Biochemist: The target is ubiquitin-related modifier 1 homolog from Mesangiospermae: MQLTLEFGGGLELLCDSVKSHNINVDPQDGEEQLTMKNLLSWVRTNVIKERPEMFMKGDSVRPGVLVLVNDTDWELSGQLETVLEEKDNVVFISTLHGG

The starting nanobody, numbered sequentially along its chain, is: EVQLVESGGGVVQPGGSLRLSCAASGFFSSKSQLYWYRQAAGIERELIAIIEADGTTNYVDSVKGRFTISRDNSENTMYLQMNSLRAEDTGLYYCAAFTRDRVGGDVGFYWGQGTLVTVSS

Predicted structure:
Amino acid sequence: MQLTLEFGGGLELLCDSVKSHNINVDPQDGEEQLTMKNLLSWVRTNVIKERPEMFMKGDSVRPGVLVLVNDTDWELSGQLETVLEEKDNVVFISTLHGG
Amino acid sequence: EVQLVESGGGVVQPGGSLRLSCAASGFFSSKSQLYWYRQAAGIERELIAIIEADGTTNYVDSVKGRFTISRDNSENTMYLQMNSLRAEDTGLYYCAAFTRDRVGGDVGFYWGQGTLVTVSS
């Protein structure tokens, strides 16, 4: 499954200042669907290069990180249970920049 | 550059109503998505409502049926009508905007300064 990840609000610094990533991630353990929980685990392992605690807490994003799926806040699609589809766009933006 | 300014916060009794406004200085596109968030003391900022560029509205369960988000693109203004207010609605209310067609080509997410809503007897 091909997805686009975008990082903002300084989170791009955790992945070599690369703001946009075209990635290929498949469902795990014989599942037919990729969830946001699965994607976050993959991103922590494969995209985040340093200080993963600035991006994630437990199985979810750190407080103050906004998650948008196709430009809509993930709160409305089920947060960690959000089902991702081919060519979905996922944005992670830190809001802790003080402004 | 985009600045968002909230207004309309204040002190109100339980069961009361307030109407918040969010005025933009600068430009936001009719394609921007607009949001209301709130933050109570000691708690993380939480989403409460979204209004999409096409006018579609969505609410979190805690405010559904009590709050109404709206927008006036001709005035670059968004509103939150809050009815049947409860003590747990007390907090700092922020408007926010997300856009992709910001000059420079990057995604943009912008916050207001917040307006305080206090619900107490």
């Amino acid at each position: 499954m091909q997805l686009t990840l975008e990082f903002g609000g300084g989170l791009e610094l955790l992945c070599d200042s690369v703001k946009s990533h075209n990635i290929n991630v498949d469902p795990q353990d014989g599942e037919e669907q990729l969830t946001m929980k699965n994607l976050l685990s993959w991103v922590r392992t494969n995209v985040i290069k340093e200080r993963p605690e600035m991006f994630m807490k437990g199985d979810s994003v750190r407080p103050g990180v906004l998650v948008l799926v196709n430009d809509t806040d993930w709160e409305l699609s089920g947060q960690l249970e959000t089902v991702l589809e081919e060519k979905d766009n996922v944005v992670f933006i830190s809001t802790l920049h003080g402004g | 550059e985009v600045q968002l300014v909230e207004s309309g916060g204040g002190v109100v009794q339980p069961g009361g109503s307030l109407r918040l406004s969010c005025a933009a200085s600068g430009f936001f596109s009719s394609k921007s998505q607009l949001y209301w968030y709130r933050q109570a003391a000691g708690i993380e900022r939480e989403l409460i409502a979204i209004i999409e560029a096409d006018g579609t509205t969505n609410y979190v369960d805690s405010v559904k049926g009590r709050f109404t988000i709206s927008r006036d693109n001709s005035e670059n203004t968004m509103y939150l009508q809050m009815n049947s207010l409860r003590a747990e609605d007390t907090g700092l209310y922020y408007c926010a905007a997300f856009t992709r067609d910001r000059v420079g080509g990057d995604v943009g997410f912008y916050w207001g300064q917040g307006t305080l809503v206090t619900v107490s007897s």

Structural biologist: All the structures and binding effects we discuss are computed, not measured.

Biochemist: Would the Arg100→Thr mutant bind less well than the starting design, our reference?

Structural biologist: Yes, it is predicted to bind less well. In the binder's CDR3, Arg100 forms salt bridges with target Glu6 and Asp71 and a hydrogen bond with Asn89. Threonine is short and neutral, so it probably cannot replace them, though the mutant cannot be placed reliably on the target.

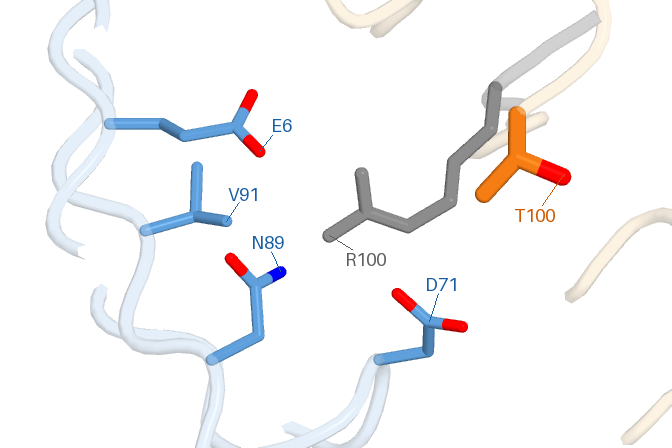
Arg100→Thr is shown with the old side chain gray, the new one orange, and target Glu6, Asp71, Asn89 and Val91 blue. The close-ups each come from a single predicted structure, whose polar contacts are dashed; a bond that most other predictions lack is treated as absent in the text.

Biochemist: Would the nanobody bind better or worse after Phe98→Tyr?

Structural biologist: Neither, predicted binding is similar, so the reference stands. This CDR3 phenylalanine rests against target Leu68, Asp71 and Ile93, and tyrosine keeps Leu68 and Asp71. Binder Arg100 loses its bond to target Asn89, while binder Phe109 reaches target Leu68, perhaps compensating.

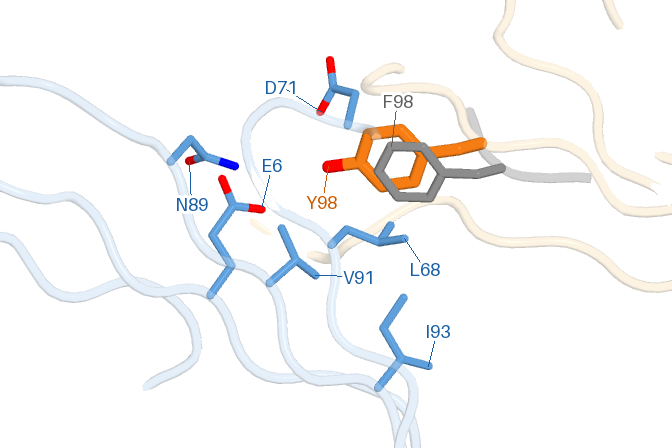
Phe98→Tyr is shown with target Leu68, Asp71, Asn89 and Ile93.

Biochemist: Is Arg100→Val bad news for binding?

Structural biologist: Yes, the prediction is worse. No dependable bound arrangement emerges, but valine, like threonine, lacks the reach and positive charge that let arginine pair with target Glu6 and Asp71.

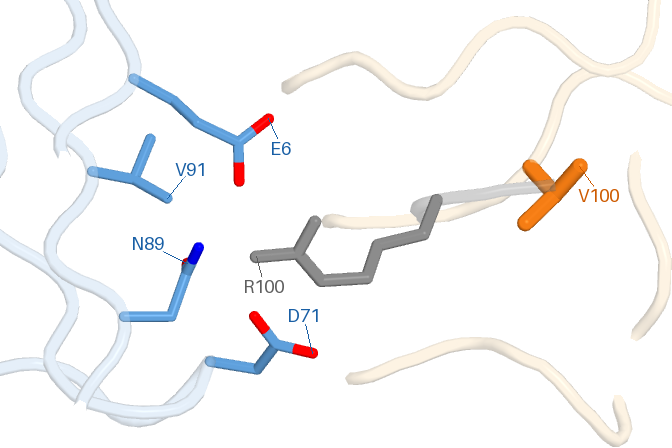
Arg100→Val is overlaid on the reference pose, beside target Glu6, Asp71 and Asn89.

Biochemist: Would Gly108→Ala bind less well than the reference?

Structural biologist: No, it is predicted to bind better, and it becomes the reference. The CDR3 glycine has no lasting target contact, and alanine only grazes target Ile93. Elsewhere, binder Val107 gains target Val91, binder Glu52 gains target Leu76, and binder Tyr35 trades its hydrogen bond to target Asp71 for one to Asp73, which binder Tyr37 releases. Alanine is less flexible than glycine, so it may help by steadying the loop.

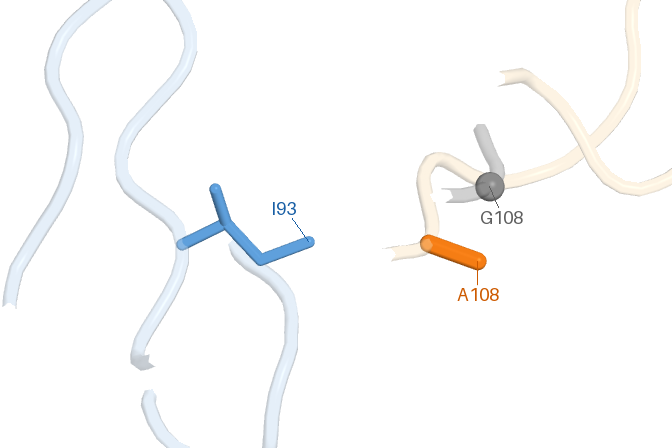
Gly108→Ala is shown beside target Ile93.

Biochemist: Is binding better or worse after Arg100→Gly + Val107→Asp?

Structural biologist: Far worse in the prediction, with no trustworthy placement. In the reference, Arg100 pairs with target Glu6 and Asp71, and Val107, also in CDR3, covers the target's strand residues Val91 and Ile93. Removing the positive charge and putting a carboxylate by that nonpolar patch could both hurt, and their effects cannot be separated.

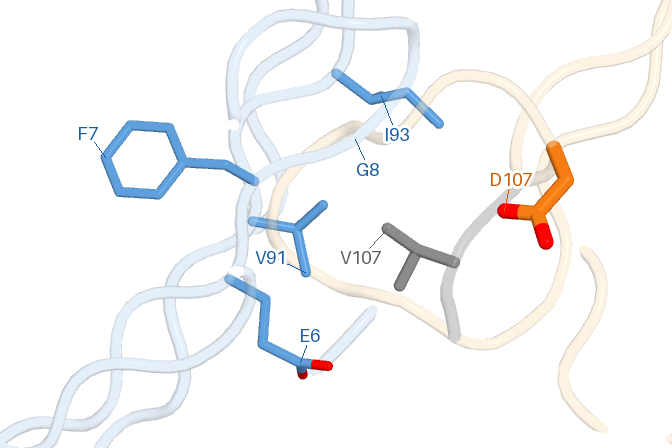
Val107→Asp is overlaid on the reference pose, near target Glu6, Val91 and Ile93.

Biochemist: Is Asn58→Tyr bad news for the binder?

Structural biologist: No, it is very good news: predicted binding is far better, and this mutant is the new reference. The CDR2 asparagine touches only target Leu76. Tyrosine lies against both Glu75 and Leu76 on a target helix and hydrogen-bonds to Glu75. Its broad ring plausibly covers that surface better than a small amide.

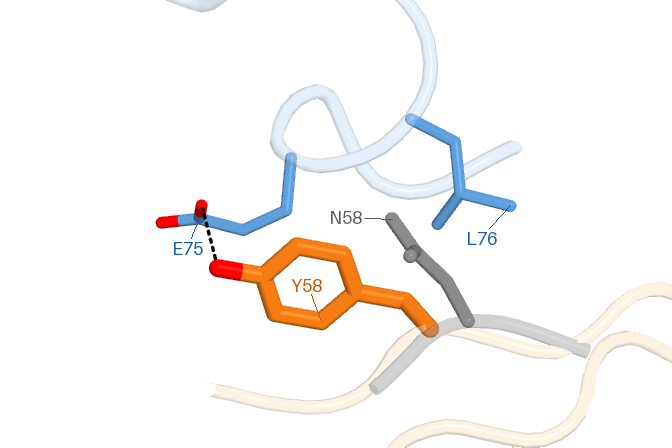
Asn58→Tyr is shown with target Glu75 and Leu76.

Biochemist: Would Phe98→Met bind less well than this reference?

Structural biologist: Yes, the predicted loss is large. Phenylalanine now spans target Leu68, Asp71, Val91 and Ile93, whereas methionine keeps only Leu68. Being nonpolar seems insufficient here, since a flexible chain does not fill the space as a flat ring does.

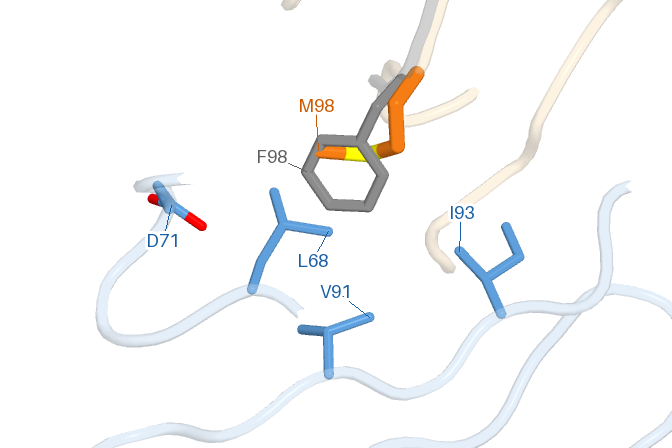
Phe98→Met is shown among target Leu68, Asp71, Val91 and Ile93.

Biochemist: Would binding be better or worse with Ile50→Glu + Asp106→Asn?

Structural biologist: It is computed to be much worse. Ile50 in CDR2 sits against target Asp73, Glu75 and Leu76. Glutamate touches Thr72 and Leu76 and bonds to the Asp73 backbone, but brings negative charge to an acidic stretch. In CDR3, Asn106 offers target Lys19 a hydrogen bond and packing in place of aspartate's salt bridge. Either edit could be responsible.

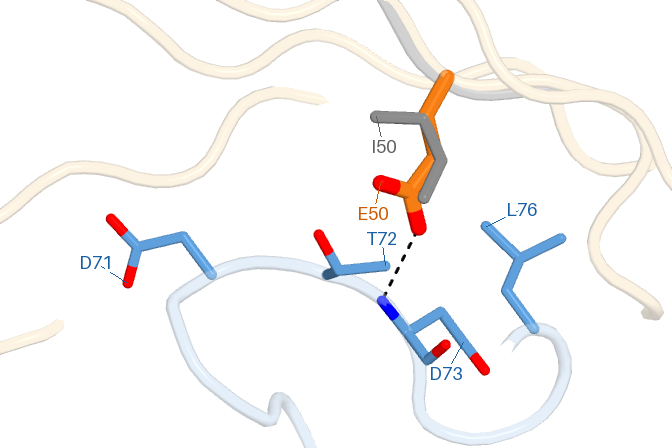
Ile50→Glu is shown near target Thr72, Asp73 and Leu76, with the reference binder overlaid on the mutant's pose.

Biochemist: Is Phe98→Tyr bad news on the current reference?

Structural biologist: It is neither good nor bad in the prediction, so Phe98 stays. Tyrosine preserves the contacts with target Leu68, Asp71, Val91 and Ile93 and adds a hydrogen bond to Asp71, while binder Glu52 loses one to the target's Asp73 backbone. The shared ring appears to matter more than the hydroxyl.

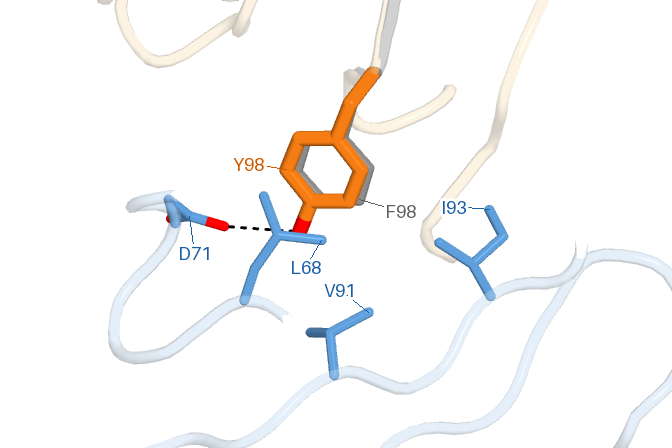
Phe98→Tyr is shown with target Leu68, Asp71, Val91 and Ile93.

Biochemist: Would the Ile50→Arg mutant bind less well?

Structural biologist: Yes, far less well by prediction. Arginine touches and hydrogen-bonds to target Thr72 but gives up isoleucine's contacts with Asp73, Glu75 and Leu76. Binder Tyr35 also loses its packing against target Leu66 and its bond to Asp73. Despite the nearby acids, a compact nonpolar fit seems to count for more than opposite charge.

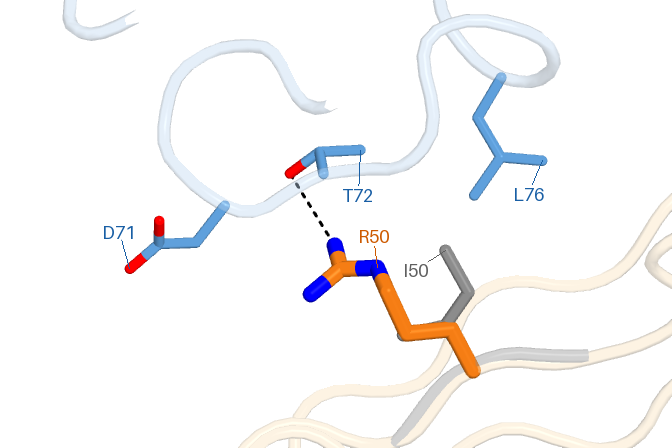
Ile50→Arg is shown near target Asp71, Thr72 and Leu76, with the reference binder overlaid on the mutant's pose.

Biochemist: After Phe109→Asn, would the nanobody bind better or worse?

Structural biologist: It is expected to bind much worse. This CDR3 ring lies across target Leu66, Ile93 and Thr95. Asparagine still meets Leu66 and Ile93 but misses Thr95, and binder Trp111 loses its hydrogen bond to that threonine's backbone. A small polar amide is probably a poor cover for the target's nonpolar strand residues.

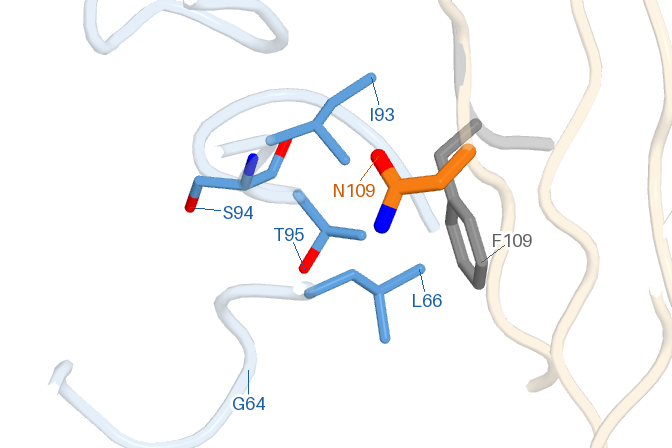
Phe109→Asn is shown against target Leu66, Ile93 and Thr95.

Biochemist: Is Gln33→Ile + Val107→Ile bad news for binding?

Structural biologist: No, it is good news in the prediction, and both edits enter the reference. In CDR1, Gln33 touches target Asp71 and bonds to its backbone, whereas Ile33 leans on target Leu68 and Thr72. Ile107 keeps valine's contacts with target Val91 and Ile93 and extends to Glu6 and Gly8. Broader packing may explain the gain, but neither edit can be credited alone.

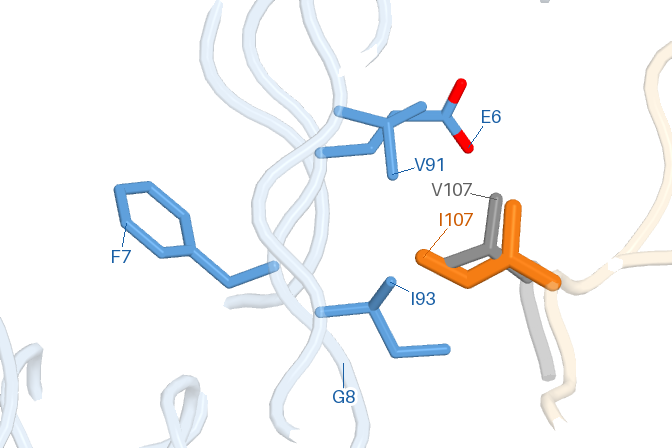
Val107→Ile is shown with target Glu6, Gly8, Val91 and Ile93.

Biochemist: Would Tyr58→His bind less well than that reference?

Structural biologist: No, it is predicted to bind about as well, and Tyr58 stays. Histidine keeps target Leu76 but loses both the packing and the hydrogen bond with Glu75. That suggests a ring against Leu76 matters more than the bond.

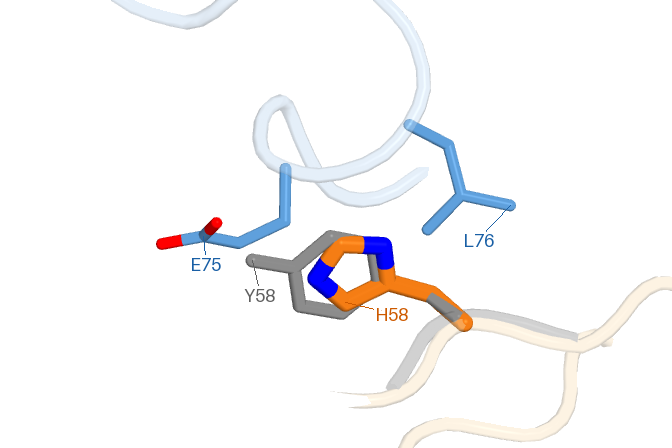
Tyr58→His is shown beside target Glu75 and Leu76.

Biochemist: Would the nanobody bind better or worse after Glu52→Phe?

Structural biologist: Far worse, as modelled. Glu52 in CDR2 contacts target Thr72 and Leu76 and hydrogen-bonds to the Asp73 backbone. Phenylalanine touches the same residues without that bond, while binder Tyr35 loses its hold on target Asp73 and binder Ile50 loses target Glu75. The bulky ring may be disturbing its neighbours.

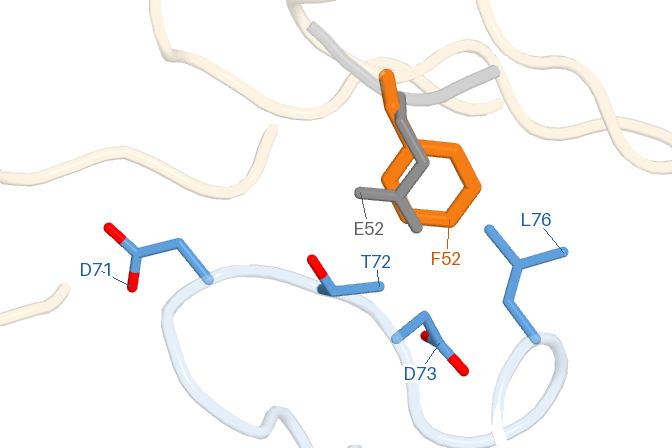
Glu52→Phe is shown with target Thr72, Asp73 and Leu76.

Biochemist: Is Tyr58→Arg bad news?

Structural biologist: Yes, predicted binding falls sharply. Arginine still lies against target Glu75 and Leu76, now bonding to the Glu75 backbone, so its own contacts hardly explain the drop. Binder Leu47 loses target Glu75 and binder Ile50 loses target Leu76, so a flexible chain may support this patch less well than a ring.

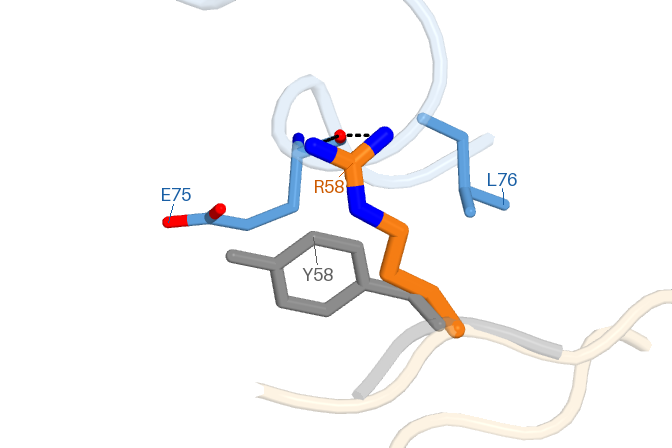
Tyr58→Arg is shown near target Glu75 and Leu76.

Biochemist: Would Tyr58→Thr bind less well than the reference?

Structural biologist: Yes, it is expected to bind much less well. Threonine keeps only target Leu76, and binder Leu47 again loses target Glu75. Histidine also touches only Leu76 yet is tolerated, which points to the shape of the side chain as the likely difference.

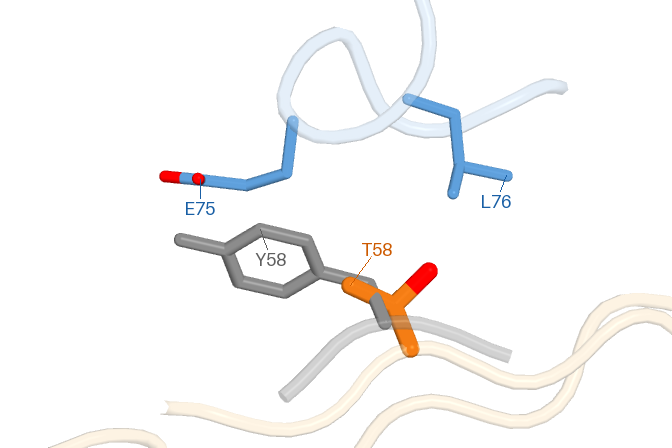
Tyr58→Thr is shown with target Glu75 and Leu76.

Biochemist: Is binding better or worse after Glu52→Met?

Structural biologist: Neither, the prediction is similar, so Glu52 remains. Methionine keeps target Thr72 and Leu76 and gives up the bond to the Asp73 backbone. Charge and hydrogen bonding thus look dispensable here, making bulk or rigidity the likelier problem with phenylalanine.

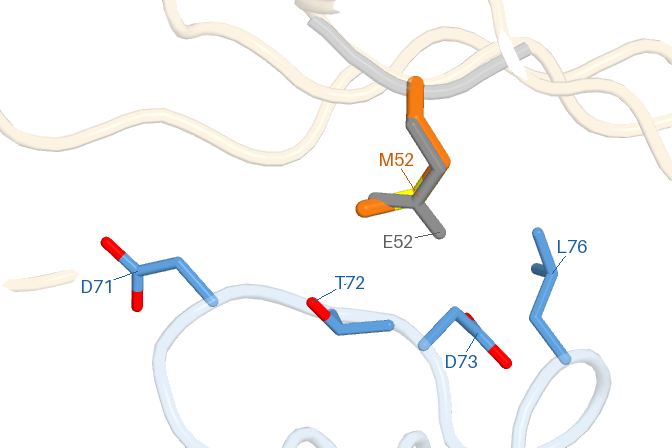
Glu52→Met is shown beside target Thr72, Asp73 and Leu76.

Biochemist: Is Arg100→Tyr + Phe109→Leu bad news for binding?

Structural biologist: Yes, it is predicted to be far worse, and how the mutant would sit is uncertain. Tyrosine cannot reproduce arginine's salt bridges with target Glu6 and Asp71, and leucine offers less surface than phenylalanine for target Leu66, Ile93 and Thr95. The loss cannot be assigned to either edit alone.

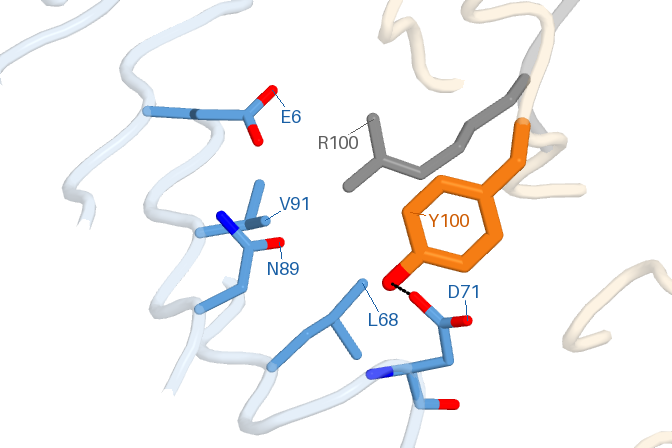
Arg100→Tyr is shown with target Glu6, Asp71 and Asn89.

Biochemist: Which design ranks best overall?

Structural biologist: The one carrying Gln33→Ile + Asn58→Tyr + Val107→Ile + Gly108→Ala, which has a confidently modelled interface and is predicted to bind far better than the start. Its sequence is: EVQLVESGGGVVQPGGSLRLSCAASGFFSSKSILYWYRQAAGIERELIAIIEADGTTYYVDSVKGRFTISRDNSENTMYLQMNSLRAEDTGLYYCAAFTRDRVGGDIAFYWGQGTLVTVSS

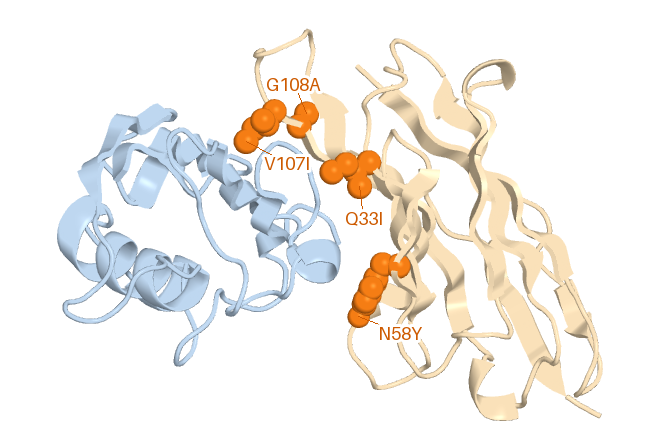
The final complex is shown with the target pale blue, the binder pale orange, and side chains that differ from the start as orange spheres.

Biochemist: What does this target want from a binder?

Structural biologist: The predictions favor nonpolar cover over the target's strand residues Leu66, Leu68, Val91 and Ile93. The binder supplies it with phenylalanine or tyrosine at 98, phenylalanine at 109, and the isoleucines at 33 and 107, favored as a pair. Alanine is preferred to glycine at 108. Beside that patch, binder Arg100 matches target Glu6 and Asp71, and every mutant lacking it fares worse.

Around target Asp73, Glu75 and Leu76, the predictions favor a binder with tyrosine or histidine at 58, compact isoleucine at 50, and a flexible, unbranched glutamate or methionine at 52, leaving binder Tyr35 bonded to target Asp73. They argue against charge at 50, a bulky ring at 52, and giving up the rings at 58, 98 or 109.